# Nanobody designs against thioredoxin domain-containing protein 12

The target is thioredoxin domain-containing protein 12 from Euthyneura, or possibly one domain of it.

Target sequence: MAPFMMLAASALLGSVSAATEQMKSWGKNIHWVSFKEGQRIAREQKKPAMVVIHKSWCRACKALRPRFANSPEIEAMSNDFIMINVEDDDEPRGSEYKPDGAYIPRILFLGPDGQVLNHVFNQKGNSMYKFYYSDAFSIVESMKQVLRLTSGSGRSPVFKGREL

Starting nanobody (each chain is numbered sequentially): QVKLQQSGGGLVQPGGSLRLSCAASESITGPNVMGWYRQAPGNQRELVATITSDGITKYADSVKGRFTISRDNAKNTVYLQMNNLEPGDTAVYYCNLQIEGRGGRIEDYWGQGTQVTVSS

The two are predicted to dock like this:
Amino acid sequence: MAPFMMLAASALLGSVSAATEQMKSWGKNIHWVSFKEGQRIAREQKKPAMVVIHKSWCRACKALRPRFANSPEIEAMSNDFIMINVEDDDEPRGSEYKPDGAYIPRILFLGPDGQVLNHVFNQKGNSMYKFYYSDAFSIVESMKQVLRLTSGSGRSPVFKGREL
Amino acid sequence: QVKLQQSGGGLVQPGGSLRLSCAASESITGPNVMGWYRQAPGNQRELVATITSDGITKYADSVKGRFTISRDNAKNTVYLQMNNLEPGDTAVYYCNLQIEGRGGRIEDYWGQGTQVTVSS
């Protein structure tokens, strides 16, 4: 029975690659991945990454989540990034992922080589908490900055049109 | 400074049960999470279970259905009920408390550790 074999294969593939419900709560149309998978994909596709570091119990994280999820600008721009969502103990341990401290939420950007871009931060935010964002507008501004920094290695008709 | 005092633990036969307790030295206000981690000799510390201040629980896959975390906020205490214990559950168990402070800072506190041994 061909239908039986197709159903089994589909179930296995779906369960391996599906984003979790908590990841989808940050934007259902964003292709969320784990940290390890995201680093691998970013290098393979030569794309920058955004890493959203948060805790399930954090009030500031819960406040940011709907503002992030409901931003059409973030959703549209997410196609140009590897979007990495890490909750609680999934947070990467290295000191490079806490450049100015371990506060939450933190949003960090990685270059295509996986290096944290420390110079990309919320410039209009609190200087004691550079990677703390409270609104989608500030996040979009940092996403734009990253794309400008990495566009030299890629091609974009939109960038050429805007330059004119 | 918050201190965490653990109690419970000990030696138990496979299939047996134990209950761990961890009391904070003062009332905890604001968003926080309490939990249990464990470390066997030669291994990295691993998550066992957590419970948030608003009651949301999370379990490691290896303990789901066997362990239950609960908290009594009036006593500033978290509990881990461990049922159907297996030799692989043998470890030092550490209580953890994380509190969200101002500006998203995390205050992080650890208990002294409690040995749990499941004889084979």
């Amino acid at each position: 029975m061909a239908p039986f074999m197709m159903l089994a294969a589909s179930a296995l593939l779906g369960s391996v690659s599906a984003a979790t419900e908590q990841m989808k709560s940050w934007g259902k149309n964003i292709h969320w991945v784990s940290f390890k998978e995201g680093q691998r994909i970013a290098r393979e596709q030569k794309k920058p990454a955004m890493v959203v570091i948060h805790k399930s119990w954090c009030r500031a994280c819960k406040a940011l989540r709907p503002r992030f999820a409901n931003s059409p600008e973030i959703e549209a721009m997410s196609n140009d990034f590897i979007m990495i969502n890490v909750e609680d103990d999934d947070e990467p341990r290295g000191s490079e992922y806490k450049p100015d401290g371990a506060y939450i939420p933190r949003i960090l950007f990685l270059g295509p080589d996986g290096q944290v871009l420390n110079h990309v931060f919320n410039q209009k935010g609190n200087s004691m908490y550079k990677f703390y964002y409270s609104d989608a507008f500030s996040i979009v501004e940092s996403m734009k900055q990253v794309l400008r920094l990495t566009s030299g290695s890629g091609r974009s008709p939109v960038f050429k049109g805007r330059e004119l | 400074q918050v201190k965490l005092q653990q109690s419970g633990g000990g030696l138990v036969q496979p299939g047996g049960s134990l209950r761990l307790s961890c009391a904070a030295s003062e009332s905890i206000t604001g968003p926080n999470v309490m939990g249990w981690y464990r470390q066997a000799p030669g291994n990295q510390r691993e998550l066992v279970a957590t419970i948030t201040s608003d009651g949301i629980t999370k379990y490691a896959d290896s303990v789901k259905g066997r362990f239950t975390i609960s908290r009594d906020n009036a006593k500033n205490t978290v509990y881990l009920q461990m049922n159907n214990l297996e030799p692989g559950d043998t470890a030092v168990y550490y209580c953890n408390l994380q509190i969200e402070g101002r500006g998203g800072r995390i205050e992080d506190y650890w208990g002294q550790g409690t040995q749990v041994t499941v004889s084979s």

All structures and binding outcomes here are computed predictions, not assay results.

## Design 1: N32V

Predicted binding with N32V worsens against the starting nanobody, which remains the reference. In CDR1, N32 only grazes target W57, yet with valine the complex has no reliable pose. So light a contact does not explain the loss, though asparagine may help shape the loop.

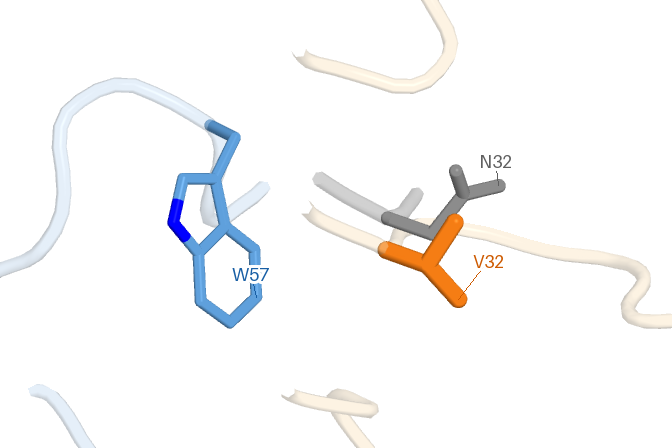
N32V beside target W57, with the old side chain gray, the new one orange and target residues blue. Dashes in these pictures mark polar contacts in a single prediction; some don't hold up in repeat predictions, and the text doesn't count them.

## Design 2: T52D

T52D likely makes the nanobody a tighter binder than the reference. Threonine and aspartate both rest against target W57 from CDR2, while binder E100 loses its packing on that tryptophan. The contacts leave the benefit of the added charge unexplained. This design becomes the reference.

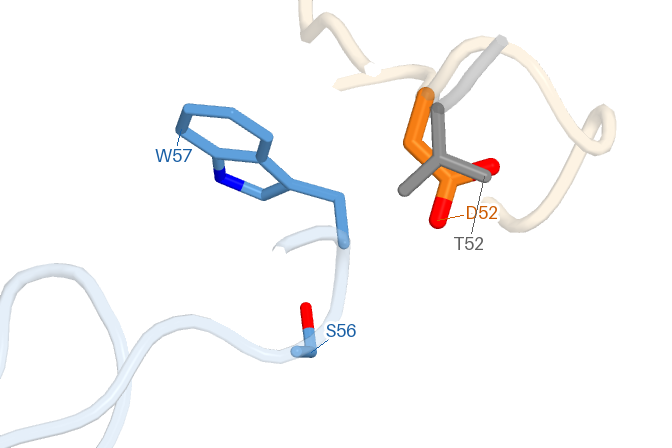
T52D with target S56 and W57.

## Design 3: G103P

The G103P variant is predicted to perform far better than the reference. The CDR3 glycine brushes target Y103 and Y129, whereas proline brushes A60 and Y132. Binder framework residue Q44 also gains packing on target R93. With so little direct contact, proline probably helps by stiffening the loop in a useful shape. G103P is carried forward.

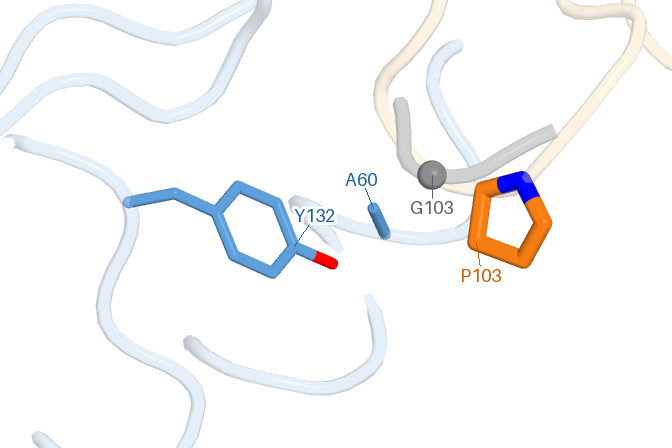
G103P with target A60 and Y132, the old binder laid onto the new pose.

## Design 4: V33A/R102A

In the model, V33A/R102A engages the target more strongly than the reference does. Alanine keeps valine's packing on target W57 from CDR1, and CDR3 position 102 has no lasting contact before or after. Less bulk beside the tryptophan or less positive charge could help, but neither edit is isolated. Both join the reference.

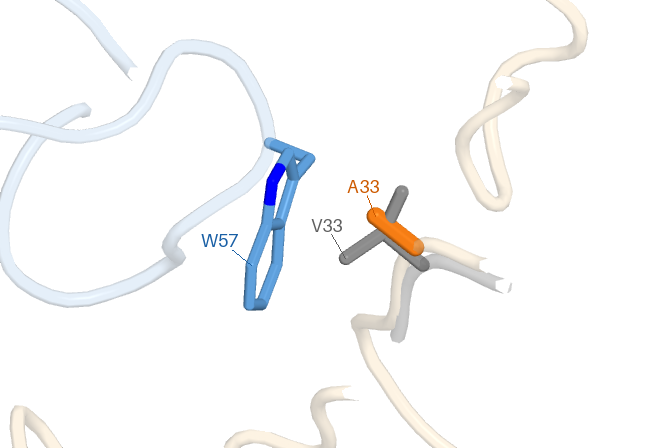
V33A beside target W57.

## Design 5: P103I

P103I is a predicted loss for binding. Proline lightly touches target R59, A60 and Y132, while isoleucine packs against Y129 and Y132. However, binder R105 no longer packs on Y129, and Q44 leaves target R93. The added hydrophobic contact apparently cannot replace proline's hold on the backbone, and the reference keeps P103.

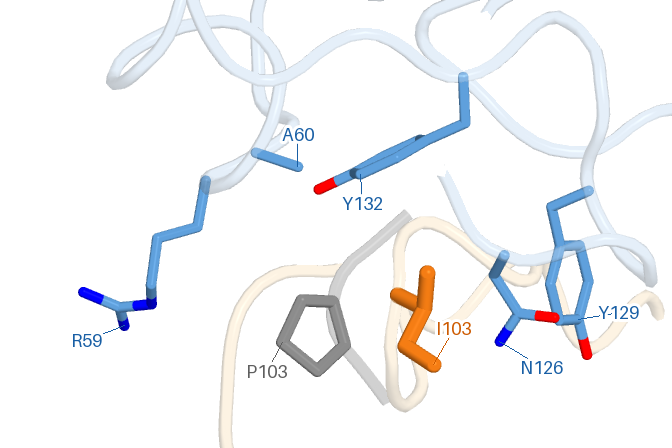
P103I with target R59, A60, N126, Y129 and Y132.

## Design 6: Q98Y

Predicted binding with Q98Y worsens sharply. Tyrosine packs on target W57 from CDR3 just as glutamine does, but binder Q44 loses target R93. The larger ring may shift how the nanobody sits. Q98 stays.

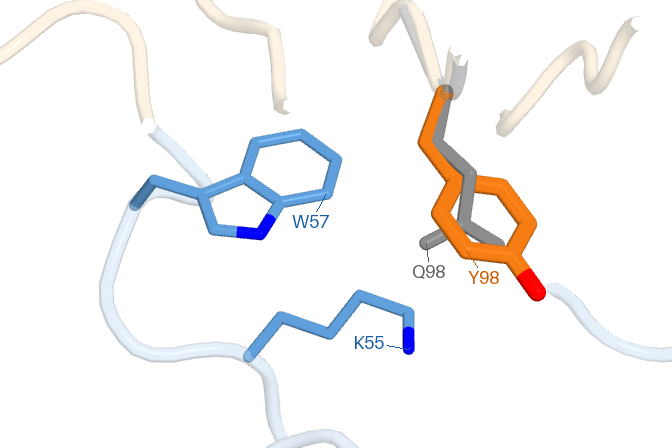
Q98Y with target K55 and W57.

## Design 7: E100Q

E100Q likely makes a much looser binder than the reference. In CDR3, E100 packs on target C58 and R59 and hydrogen-bonds to the backbone of R59 and A60. With glutamine, no dependable pose emerges. The two side chains are nearly the same size, which suggests that this backbone site favors a charged acceptor. E100 stays.

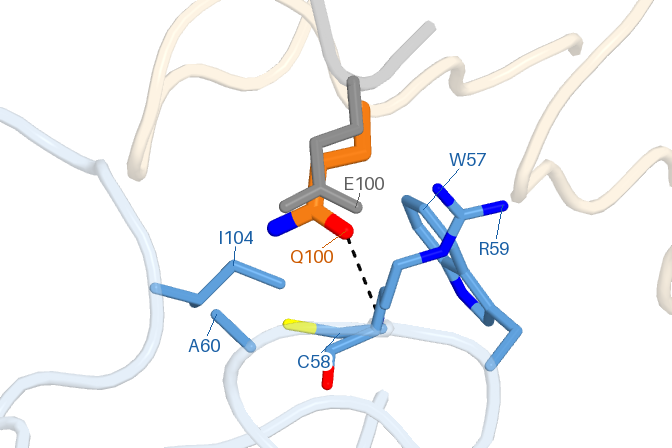
E100Q with target W57, C58, R59, A60 and I104.

## Design 8: P103A/R105L

The P103A/R105L variant is predicted to perform far worse than the reference. In CDR3, R105 packs on target Y129 and hydrogen-bonds to it, whereas leucine, lacking a polar tip, only skims target Y103 and Y129. Alanine trades proline's light touches for packing on Y129, and binder Q44 loses target R93. Either edit could be responsible, and neither is kept.

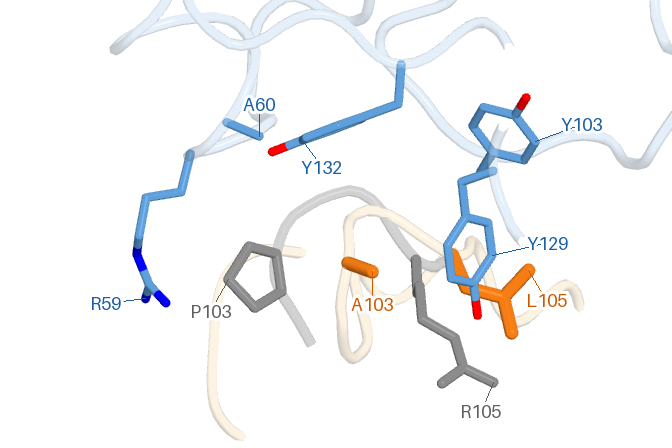
P103A/R105L with target R59, A60, Y103, Y129 and Y132.

## Design 9: Q98L/P103M

In the model, Q98L/P103M engages the target far less strongly than the reference does. Leucine keeps the packing on target W57 and adds K55. Methionine lies against target Y129 and Y132, much as isoleucine does, and binder Q44 again loses R93. Extra packing does not rescue the pair, whose effects cannot be separated. Both edits are dropped.

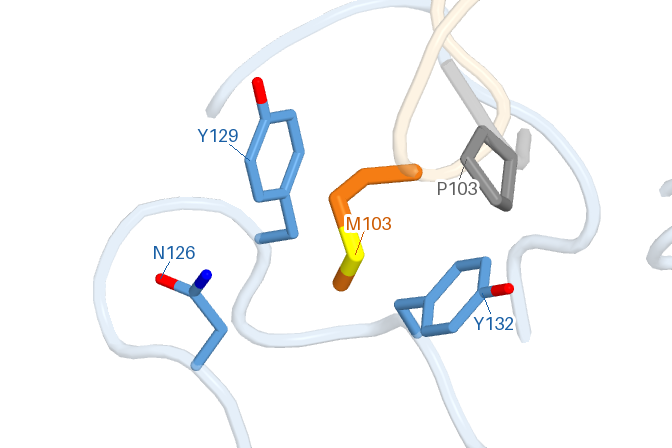
P103M with target N126, Y129 and Y132, the old binder laid onto the new pose.

## Design 10: A33S

A33S is predicted to be binding-neutral. Serine sits against target W57 as alanine does, so this CDR1 position seems to tolerate a small polar side chain without profiting from it. The reference keeps A33.

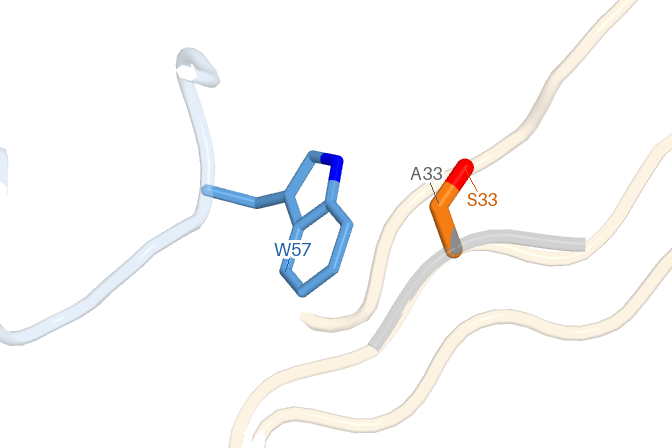
A33S beside target W57.

## Design 11: P31V/E100D

Predicted binding with P31V/E100D worsens greatly. In the reference, CDR1 residue P31 packs on target W57 and R59, and E100 bonds to the backbone of R59 and A60. The variant has no trustworthy pose, so its contacts cannot be read. A looser CDR1 or a shorter acid could each contribute. Neither edit is kept.

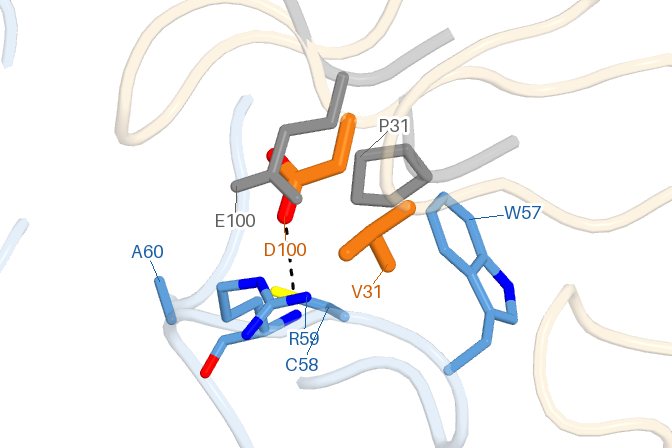
P31V/E100D with target W57, C58, R59 and A60.

## Design 12: G104L

G104L likely makes a looser binder than the reference. The CDR3 backbone keeps its hydrogen bond to the backbone of target I104, and leucine adds packing on Y129 and Y132. Meanwhile binder E100 loses its bond to target A60, and Q44 loses R93. Making room for a side chain seems to disturb contacts elsewhere, and G104 stays.

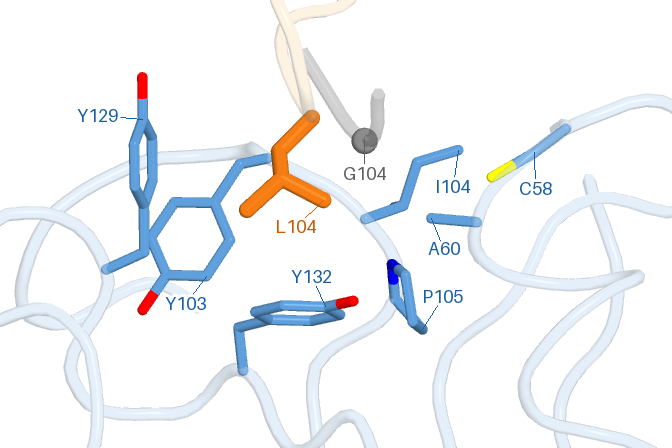
G104L with target C58, A60, Y103, I104, P105, Y129 and Y132.

## Design 13: I106V

The I106V variant is predicted to perform on par with the reference. Both branched side chains pack on target W57 and I104 from CDR3, so isoleucine's extra carbon appears dispensable. The reference keeps I106.

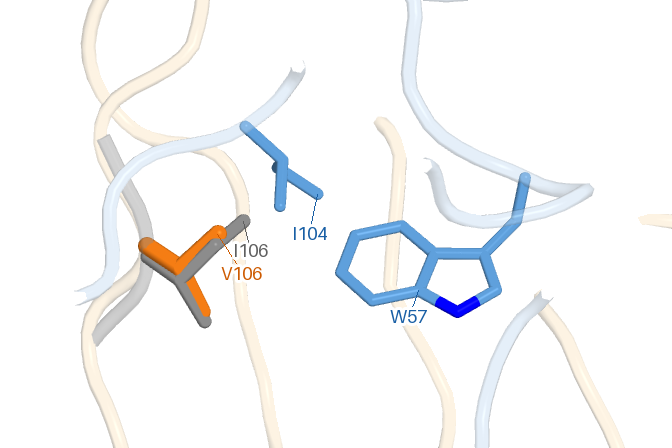
I106V with target W57 and I104.

## Design 14: D52M/G104L

In the model, D52M/G104L engages the target much less strongly than the reference does. Methionine packs on target W57 as aspartate does. Leucine again keeps the backbone bond to target I104 and reaches Y129 and Y132, while binder E100 loses its packing on C58 and its bond to A60. The drop exceeds that of G104L alone, suggesting that methionine adds a cost. Both edits are dropped.

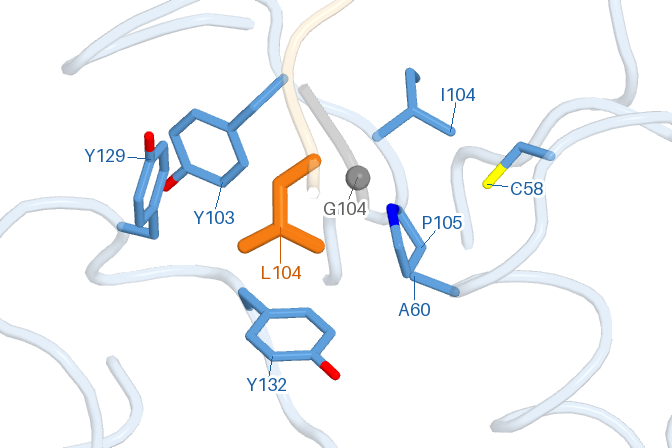
G104L with target C58, A60, Y103, I104, P105, Y129 and Y132.

## Design 15: E100D

E100D is a large predicted loss for binding. Aspartate still bonds to the backbone of target R59 but misses A60, and it packs on W57 instead of C58 and R59. Binder R105 also loses its hydrogen bond to target Y129. Together with E100Q, this suggests that the site needs both glutamate's charge and its reach. E100 stays.

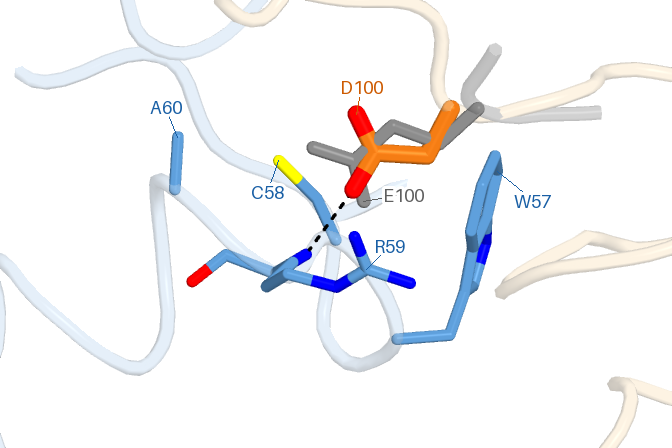
E100D with target W57, C58, R59 and A60.

## Design 16: I99Y/G101P

Predicted binding with I99Y/G101P worsens. In CDR3, I99 has no lasting target contact, and tyrosine only grazes target W57. Proline gives up glycine's faint contact with target R59, while binder Q98 gains a hydrogen bond to K55. These changes do not explain the loss, though proline might strain the backbone beside E100. The reference is unchanged.

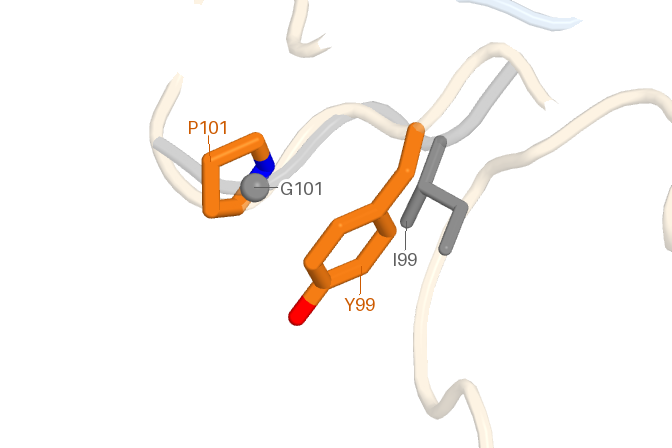
I99Y/G101P, with no target residue near enough to draw.

## Design 17: P31N/G104K

P31N/G104K likely makes a far looser binder than the reference. Asparagine keeps proline's packing on target W57 and R59 and adds a bond to the W57 backbone. Lysine packs on target Y132, but the backbone bond to target I104 disappears. Binder E100 gains packing on W57 and P103 on Y129, while Q44 and R45 lose R93 and R105 loses its bond to Y129. The result fits a preference for glycine at 104, although neither edit is isolated. Neither is kept.

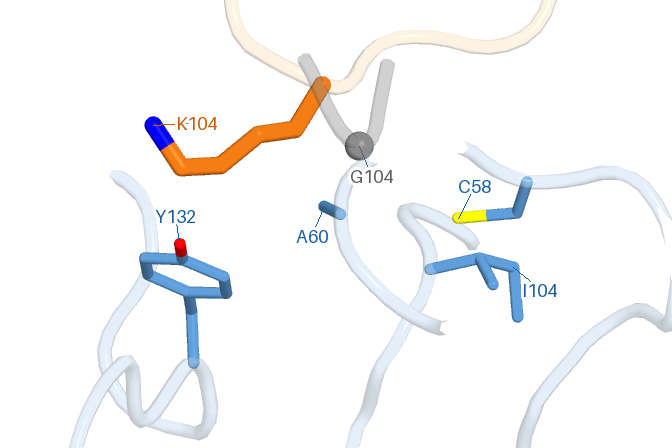
G104K with target C58, A60, I104 and Y132.

## The resulting nanobody

The best design overall is design 4, carrying V33A/T52D/R102A/G103P. It is predicted to bind far better than the starting nanobody, with a confidently modelled interface.

Final sequence: QVKLQQSGGGLVQPGGSLRLSCAASESITGPNAMGWYRQAPGNQRELVATIDSDGITKYADSVKGRFTISRDNAKNTVYLQMNNLEPGDTAVYYCNLQIEGAPGRIEDYWGQGTQVTVSS

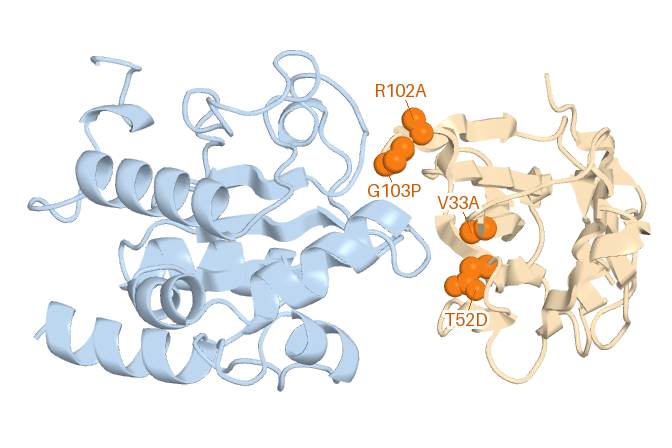
The whole complex, with the target pale blue, the binder pale orange and side chains that differ from the start as orange spheres.

## What the target wants

The predictions favor a binder that surrounds target W57, here with P31, A33, D52, Q98 and I106. Alanine or serine serves at 33, isoleucine or valine at 106, and aspartate does best of the residues tried at 52. Nearby, asparagine is preferred to valine at 32, and glutamine to tyrosine at 98.

In CDR3, they favor glutamate at 100 to reach the backbone of target R59 and A60, proline at 103, and glycine at 104, whose backbone pairs with target I104. Binder R105 supplies packing and a hydrogen bond to target Y129.

Elsewhere, binder D54 forms a salt bridge with target K62, and binder K58 with E87 and D88. In the framework, Y37 and L47 meet target D89, and Q44 and R45 meet R93. None of these binder positions is edited, so their side-chain preferences are untested.

The predictions argue against shortening or neutralizing E100, adding a ring at 98, or placing bulky side chains at 103 or 104. Every design that gains packing on target Y129 or Y132 from those two positions loses other contacts and is predicted to bind less well.